The target was fruiting body developmental protein S, from bacteria.

Target sequence: MITAINKNLALEIEVPIACFRQSRAREYAETYPFPPPSTVYGMLLSIVGETNRYKHCGVKLAIAVLSQPQKSTVIRTFRRFKKKDIHDPTNARPDYQELLTDIRFIAWINSQSDKSQTTLSERLEQAFTNPTSIERFGGLCLGESRDLVNSVTVWSESDRSQSLQWLVQDDDGLFTLPYWVDHVGSKGTRWKRYLILEPSKNYLPPESAWTVIQPT

Starting minibinder sequence: HEEDEKNRRLFRIIKRMLKRQFEEYKKSKDEETKEIIEFILNAMYALSEGNDELFKEFDRLLDEYFEILEQ

Structure prediction before any mutation:
Amino acid sequence: MITAINKNLALEIEVPIACFRQSRAREYAETYPFPPPSTVYGMLLSIVGETNRYKHCGVKLAIAVLSQPQKSTVIRTFRRFKKKDIHDPTNARPDYQELLTDIRFIAWINSQSDKSQTTLSERLEQAFTNPTSIERFGGLCLGESRDLVNSVTVWSESDRSQSLQWLVQDDDGLFTLPYWVDHVGSKGTRWKRYLILEPSKNYLPPESAWTVIQPT
Amino acid sequence: HEEDEKNRRLFRIIKRMLKRQFEEYKKSKDEETKEIIEFILNAMYALSEGNDELFKEFDRLLDEYFEILEQ
Repeated sequence: MITAINKNLALEIEVPIACFRQSRAREYAETYPFPPPSTVYGMLLSIVGETNRYKHCGVKLAIAVLSQPQKSTVIRTFRRFKKKDIHDPTNARPDYQELLTDIRFIAWINSQSDKSQTTLSERLEQAFTNPTSIERFGGLCLGESRDLVNSVTVWSESDRSQSLQWLVQDDDGLFTLPYWVDHVGSKGTRWKRYLILEPSKNYLPPESAWTVIQPT
Repeated sequence: HEEDEKNRRLFRIIKRMLKRQFEEYKKSKDEETKEIIEFILNAMYALSEGNDELFKEFDRLLDEYFEILEQ
């Protein structure tokens, strides 16, 4: 039996392309520069088949960057591919779409204060112990259905050859990211400010890297 | 260029994801899957910019998409 206080589960996640939408405006689909903690939580729930976002409130997430995500802008959208010729004017719509590419990160999960009897960490460990259940997650998404996950693997300390860049809370941080999302407008959505630290070989999340997942 | 090699790697990964969505769409005919396919195609078009080999591959994948739509 594994207790929540004895273990931080770490997962390495690759998402080749994504748009972490900041707003619902269709003409201006801007992206957060990084997977928000709320988005990562949603993916973890999806892995274990959980549809109730309140189930694991209290769980803590810490995120470390493994890549330099590239942001690009598509002025035209191919949302409706009407003609085979890509340059045909009927394929183009005047929409603004930001894309992030080459997204790789590690998520640490600490379930010590998880309100559920069977913690999120325990449920995740069970899912990764059974390779068949992992394979049934084909089409796994990070947040929205189009932000497809290429891989999720258990990260171990034996992989300590590479530098990490911790995403940490900082009141003067450059990034405002949601850690809880309200599906009706933005009134229930909760944000914190973050910055990304210089590369480090410290594989223990600093205290400021931990975000508690909860509606408050 | 290192950027070109990274784009080729990303293109290969995303192509594999696209092919999976093609098979899913053939089975389900789900509009959400179609939207995912088109999002992926937009990303592949962007990655192919300035690279004739990647653009030719994108063009072939676009042809395959239209064939699937006609079924």

All structures described here were computer models, and every binding outcome was predicted from them rather than measured.

The first candidate carried E38Y, in binder helix 2, and was predicted to be neutral. The glutamate had rested against target F81, whereas the tyrosine lay against target F78 and R80. Binder E35 gained a salt bridge to R80, but binder F39, I40 and L62 each lost a nonpolar contact. These gains and losses may have cancelled, and the starting design remained the baseline.

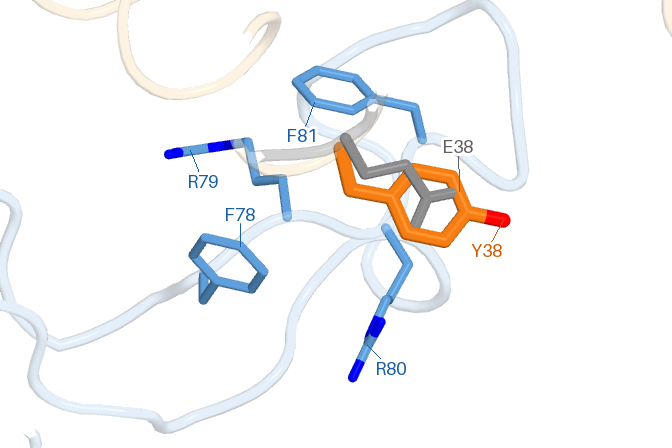
E38Y beside target F78, R80 and F81, with the old side chain gray, the new one orange and target residues blue. Dashes in these pictures mark polar contacts in a single prediction; only those that persist from model to model count as bonds in the text.

K6L and R16P, both in helix 1, were together predicted to be tolerated, with no real gain. Leucine 6 still touched target D102 but could not form the lysine's salt bridge. Binder R16 had only grazed target N150, and the proline found no lasting partner. Proline usually strains a helix, yet the pair showed no net cost. Neither change was kept.

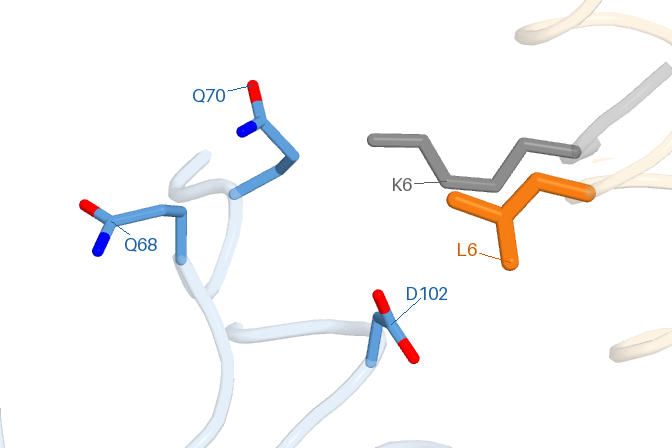
K6L near target Q68, Q70 and D102.

A candidate combining K27R in helix 1 with I36T and N42D in helix 2 was predicted to bind better. Aspartate 42 kept the asparagine's contact with target F78 and added a hydrogen bond to target T77. The smaller threonine 36 stayed against target R146 but left S145, while position 27 had no regular partner before or after. Nearby, binder F39 reached target Q97, and binder A43 reached target L99. The hydrogen bond was a plausible contributor, although no change was tested alone. All three entered the baseline.

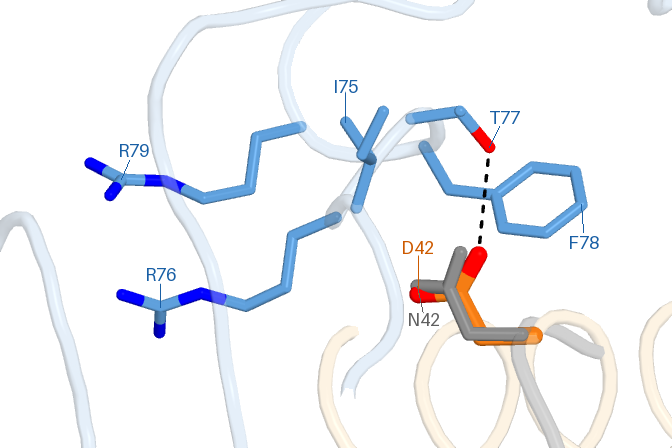
N42D alongside the target stretch from I75 to R79.

M17E in helix 1 and F39K in helix 2 were predicted to be severely damaging as a pair. Binder M17 had lain against target P16, L148, V149 and N150, and binder F39 among target I17, A18, C19, Q97, L99 and R146. The candidate could not be placed reliably on the target, so its new contacts were unknown. Putting two charges against this largely nonpolar surface was probably costly, because charged groups resist losing their surrounding water. The baseline stood.

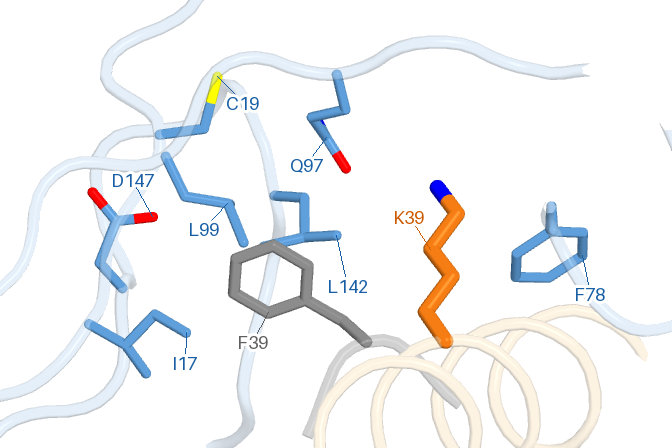
F39K with target residues including I17, C19, Q97 and L99.

Pairing L10K in helix 1 with A46I in helix 2 was predicted to impair binding greatly. Binder L10 had covered target P16 and D102, while binder A46 had just brushed target V74. No trustworthy arrangement emerged for the new complex. Lysine may have been a poor partner for the proline ring despite the nearby aspartate, or the branched isoleucine may have lacked room. Both were discarded.

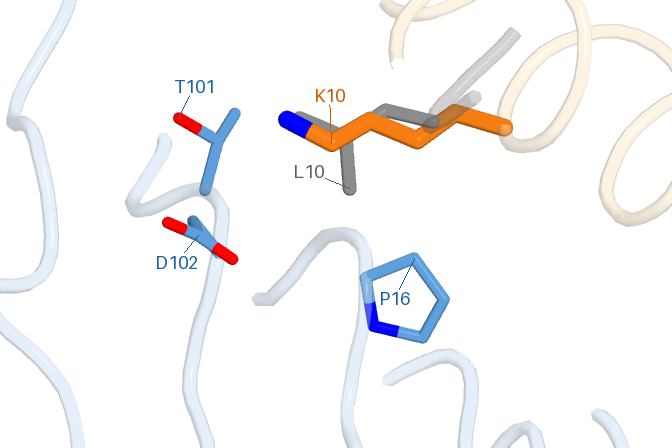
L10K next to target P16, T101 and D102.

With R9N in helix 1 and E32L and D42N in helix 2, the next candidate was predicted to bind worse. In the baseline, binder R9 formed a salt bridge with target E14, binder D42 hydrogen-bonded to target T77, and binder E32 skimmed target S145. The candidate's placement was uncertain. Losing the charge at position 9 or 42 could have explained the decline, but the effects were inseparable, and none of the changes was retained.

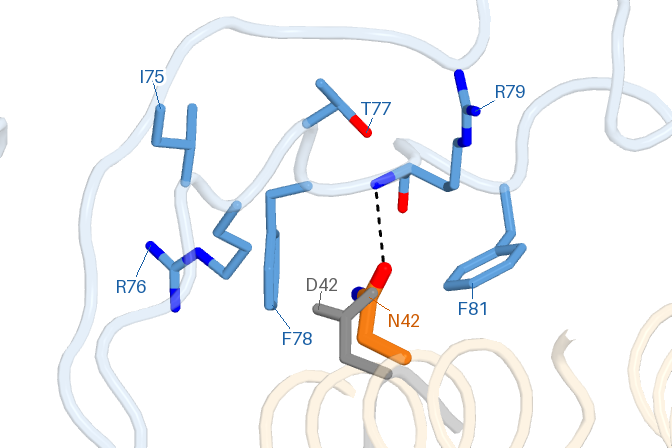
D42N near target T77, F78, R79 and F81.

I13S and I14Y in helix 1, made with F58W in helix 3, were predicted to be strongly deleterious. Both isoleucines had pressed on target P16, with I13 also meeting target N150 and I14 meeting target I17. Binder F58 had made only glancing contact with target F78. Without a dependable model of the candidate, the cause could only be inferred: serine offered less nonpolar surface, and either larger ring might have crowded its neighbors. The baseline was unchanged.

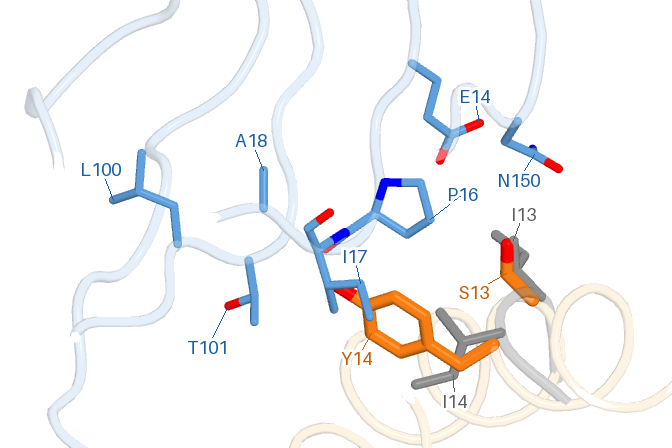
I14Y and I13S, overlaid on the earlier design's pose, near target P16, I17 and N150.

K6L returned, now with T36D in helix 2, and the combination was predicted to impair binding. Binder K6 had touched target D102, and binder T36 target R146, but the new contacts could not be assigned with confidence. Since K6L had been tolerated in an earlier pairing, suspicion fell more on the aspartate. A nearby arginine evidently did not guarantee that an acid would help. The pair was dropped.

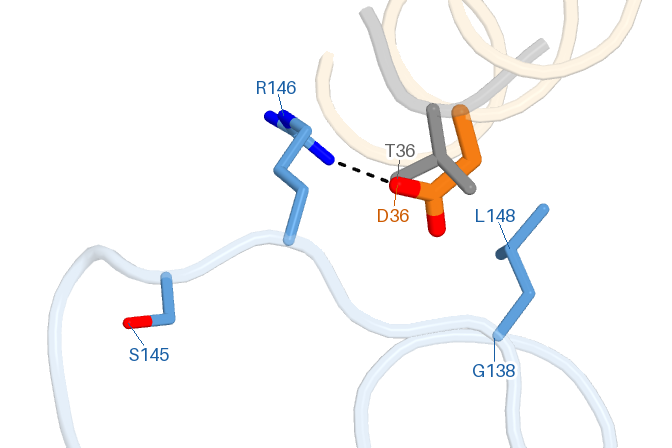
T36D among target G138, S145, R146 and L148.

The candidate bearing E38F and A43K in helix 2 and F66W in helix 3 was predicted to bind far worse. The small binder A43 had fitted against target I17 and L99, binder E38 had leaned on target F78, and F66 had no persistent contact in this baseline. The altered binder had no well-defined position on the target. A long, charged lysine in the alanine's nonpolar niche seemed the likeliest problem, though the aromatic changes could not be cleared. None was carried forward.

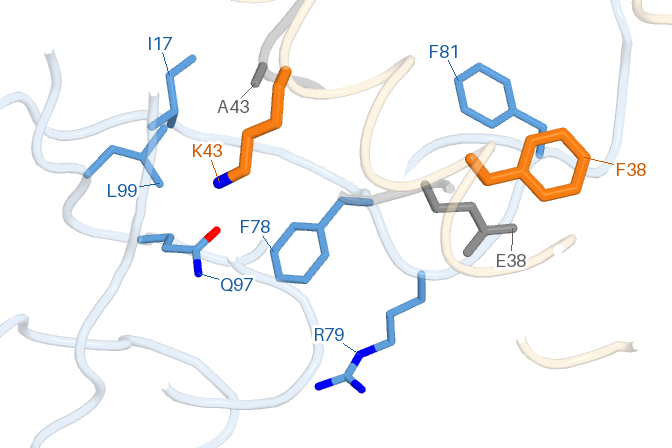
A43K and E38F with target I17, F78, F81 and L99.

E3Q in helix 1 and F66Y in helix 3 were jointly predicted to be advantageous. Neither original residue had engaged the target consistently. Glutamine 3 now formed a hydrogen bond to target Q70, and tyrosine 66 lightly touched target F78 and K82. Neutral polar groups near the two ends of the binder may have extended the interface, although their separate shares were unknown. This candidate became the baseline.

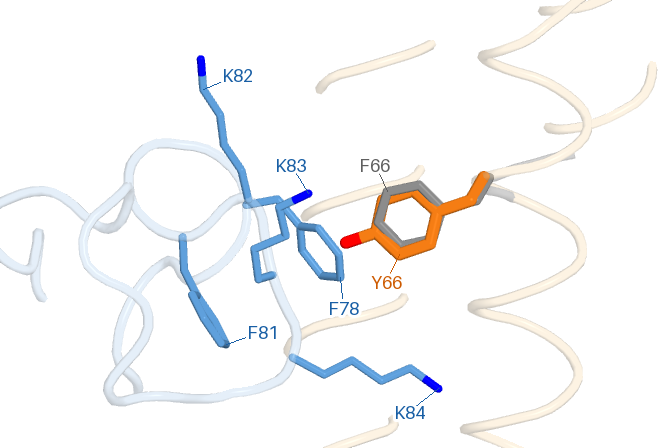
F66Y beside target F78 and the stretch from F81 to K84.

The single change L62D, in helix 3, was predicted to improve binding. The leucine had sat against target F78, whereas the aspartate formed salt bridges with target R79 and K82. Binder D42 also left F78, pairing with R79 and touching target V74, and binder L47 met target T101. Here the gain belonged to one change, probably because an acid complemented this basic stretch of the target and favored a new set of neighboring contacts. L62D was kept.

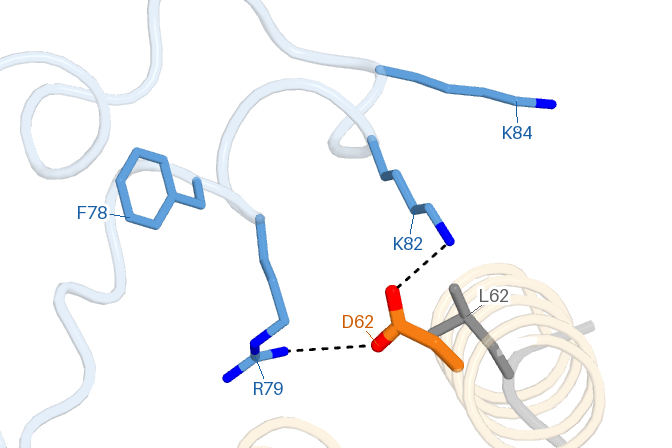
L62D with target F78, R79, K82 and K84.

On its own, F39H in helix 2 was predicted to be highly damaging. Histidine made hydrogen bonds to target Q97 and D147 and stayed against R146, but gave up the phenylalanine's contacts with target I17, A18, C19 and L99. Binder D42 and D62 also lost their salt bridges to target R79. New hydrogen bonds apparently could not repay the loss of a well-seated hydrophobic ring, and F39 stayed.

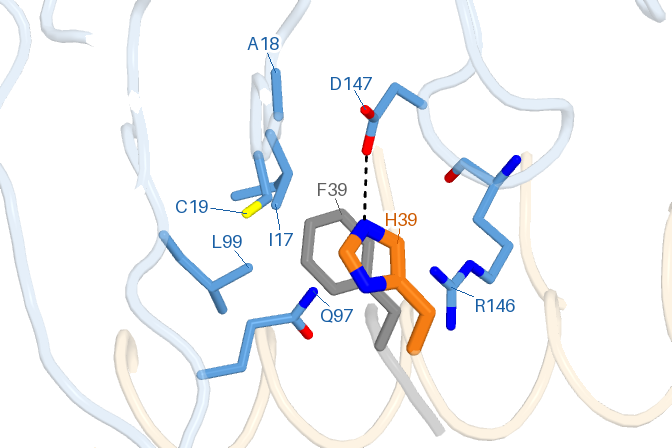
F39H amid target I17, A18, C19, Q97, L99, R146 and D147.

M17I in helix 1 together with D62E in helix 3 was predicted to be deleterious. Methionine had spanned target P16, L148 and N150, while isoleucine reached only L148. Glutamate 62 kept the salt bridge to target R79 but not the one to K82. Each change preserved chemical class yet lost partners, suggesting that length and shape mattered at one or both sites. Neither was adopted.

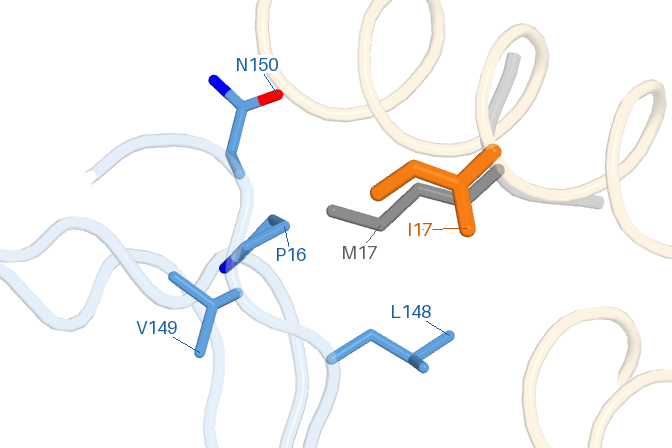
M17I facing target P16, L148, V149 and N150.

Combining L10V in helix 1 with D62L in helix 3 was predicted to be neutral. Valine touched target P16 and D102 as leucine had. Leucine 62 lost the salt bridges to target R79 and K82, and binder D42 lost its own to R79. Given the earlier benefit of L62D, the contacts did not explain the even result, though a favorable valine might have offset the loss. The baseline was retained.

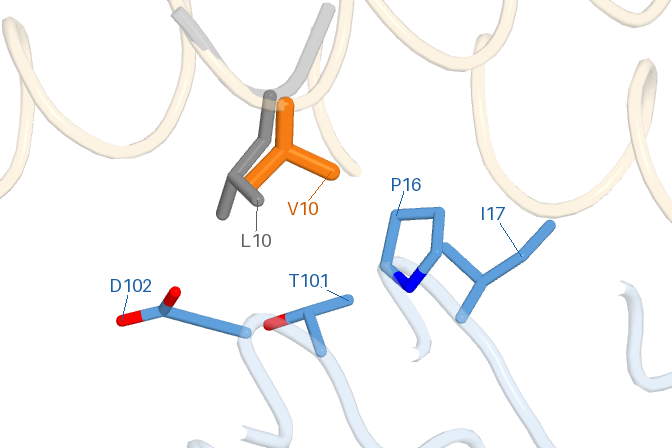
L10V near target P16, I17, T101 and D102.

When L10V was paired with A43G in helix 2, the result was predicted to be beneficial. Valine again held target P16 and D102, while glycine kept only a trace of the alanine's contact with target I17 and L99. The binder shifted, bringing its I40 onto target L148, while binder K6 stopped packing against D102 and binder E32 lost a hydrogen bond to target S145. Smaller residues may have let the helices settle more favorably, but neither change was isolated. Both joined the baseline.

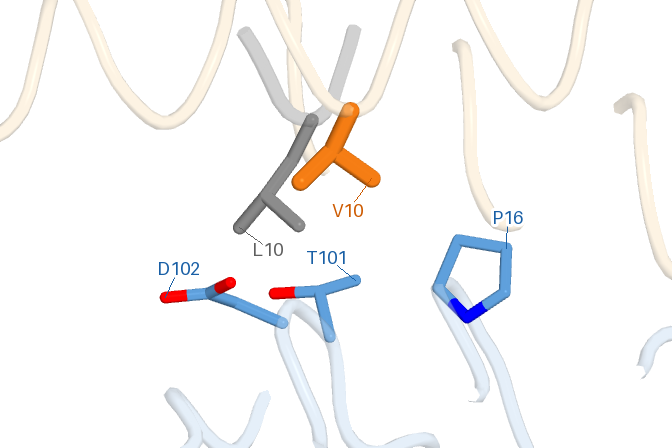
L10V beside target P16, T101 and D102.

N7Y and M17Q in helix 1, along with I40T in helix 2, were predicted to impair binding sharply. Position 7 hardly reached target Q70 with either side chain. Glutamine 17 retained target L148 but lost P16 and N150, and threonine 40 left L148 for a faint contact with target I17. The likely cost was in making two hydrophobic residues around L148 more polar. The candidate was set aside.

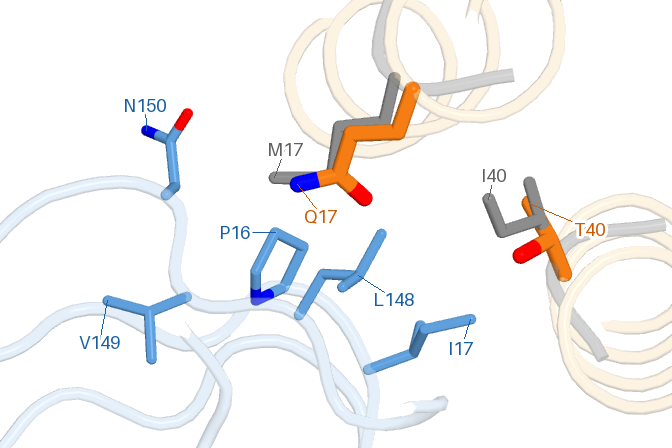
M17Q and I40T with target P16, I17, L148 and N150.

Another candidate joined F39H to D62L and was predicted to bind worse. Histidine touched target I17 and R146 and hydrogen-bonded to D147, but lacked the phenylalanine's contacts with target A18, C19, Q97, L99 and L148. Leucine 62 gave up the salt bridges to target R79 and K82, and the binder moved. The direction agreed with F39H alone, although the contacts did not show why the decline from this baseline was smaller. Neither change was kept.

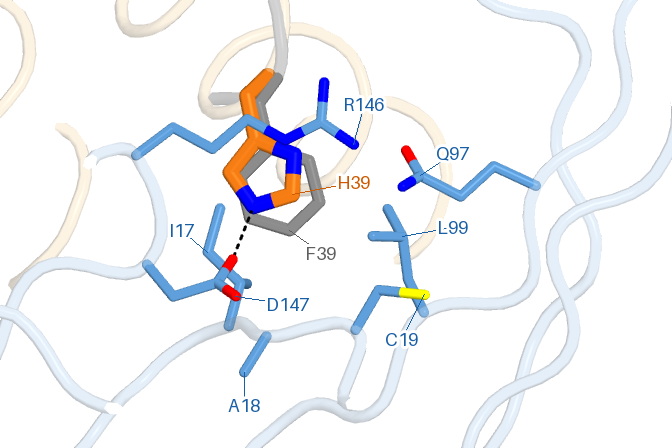
F39H with target residues including I17, L99, R146 and D147.

M17L in helix 1 and Y45L in helix 2 were predicted to be damaging in combination. Leucine 17 held target P16 and L148 but missed N150, and leucine 45 kept the tyrosine's contact with target R79 but not V74. As the binder repositioned, its I40 left L148 and its D63 lost a salt bridge to target K82. Shorter reach at either site may have been responsible, and the baseline stood.

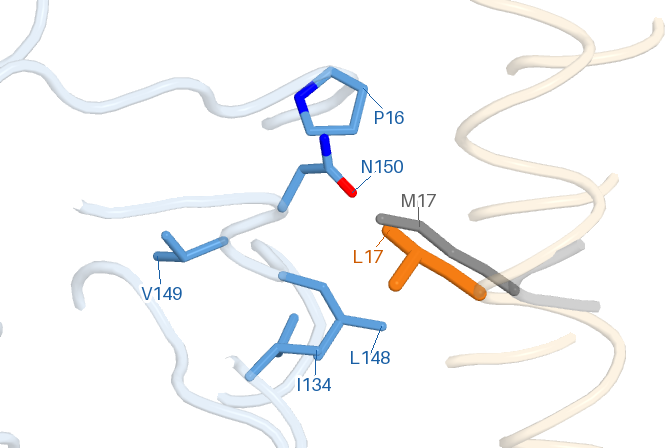
M17L near target P16, I134, L148, V149 and N150.

The best design overall was the one produced by adding L10V and A43G. It carried E3Q, L10V, K27R, I36T, N42D, A43G, L62D and F66Y, and was predicted to bind far better than the start, with a confidently modeled interface.

Final sequence: HEQDEKNRRVFRIIKRMLKRQFEEYKRSKDEETKETIEFILDGMYALSEGNDELFKEFDRLDDEYYEILEQ

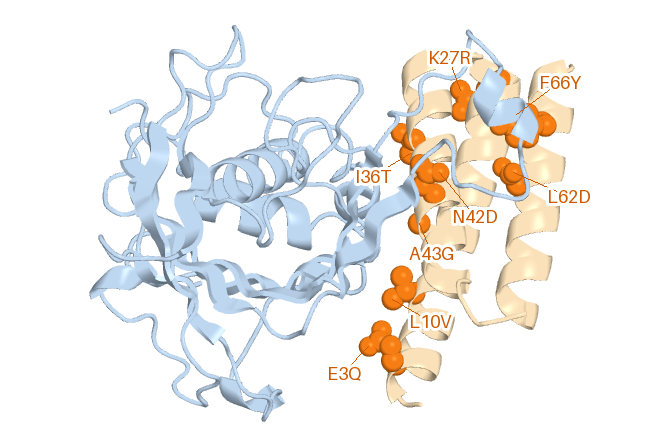
The whole final complex, with the target pale blue, the binder pale orange and side chains that differ from the start as orange spheres.

The predictions favored a binder with a hydrophobic center laid over target P16, I17, L99 and L148. Phenylalanine at binder position 39 had the clearest support. Methionine suited position 17, where it reached target P16, L148 and N150 together, and every candidate replacing it fared worse, though always alongside other changes. Binder I13, I14 and I40 completed this surface, with valine or leucine at 10 and a very small residue, glycine or alanine, at 43.

Around that center, the favored design presented acids to the target's basic stretch: binder D42 and D62 to target R79, and binder D59, D62 and D63 to target K82. Aspartate at 62 was predicted to help on its own, although its removal was tolerated alongside L10V. Binder Y45 lay on target V74 and R79, and binder Y66 on target K84 and D85. Along helix 1, binder Q3, K6 and R9 supplied polar partners for target Q70, D102 and E14, respectively.

The predictions disfavored candidates that put charged or polar side chains into the hydrophobic center, even when new hydrogen bonds formed. Added bulk at binder positions 14, 43 or 46 and an acid at 36 also appeared best avoided, although those changes were seen only in combinations.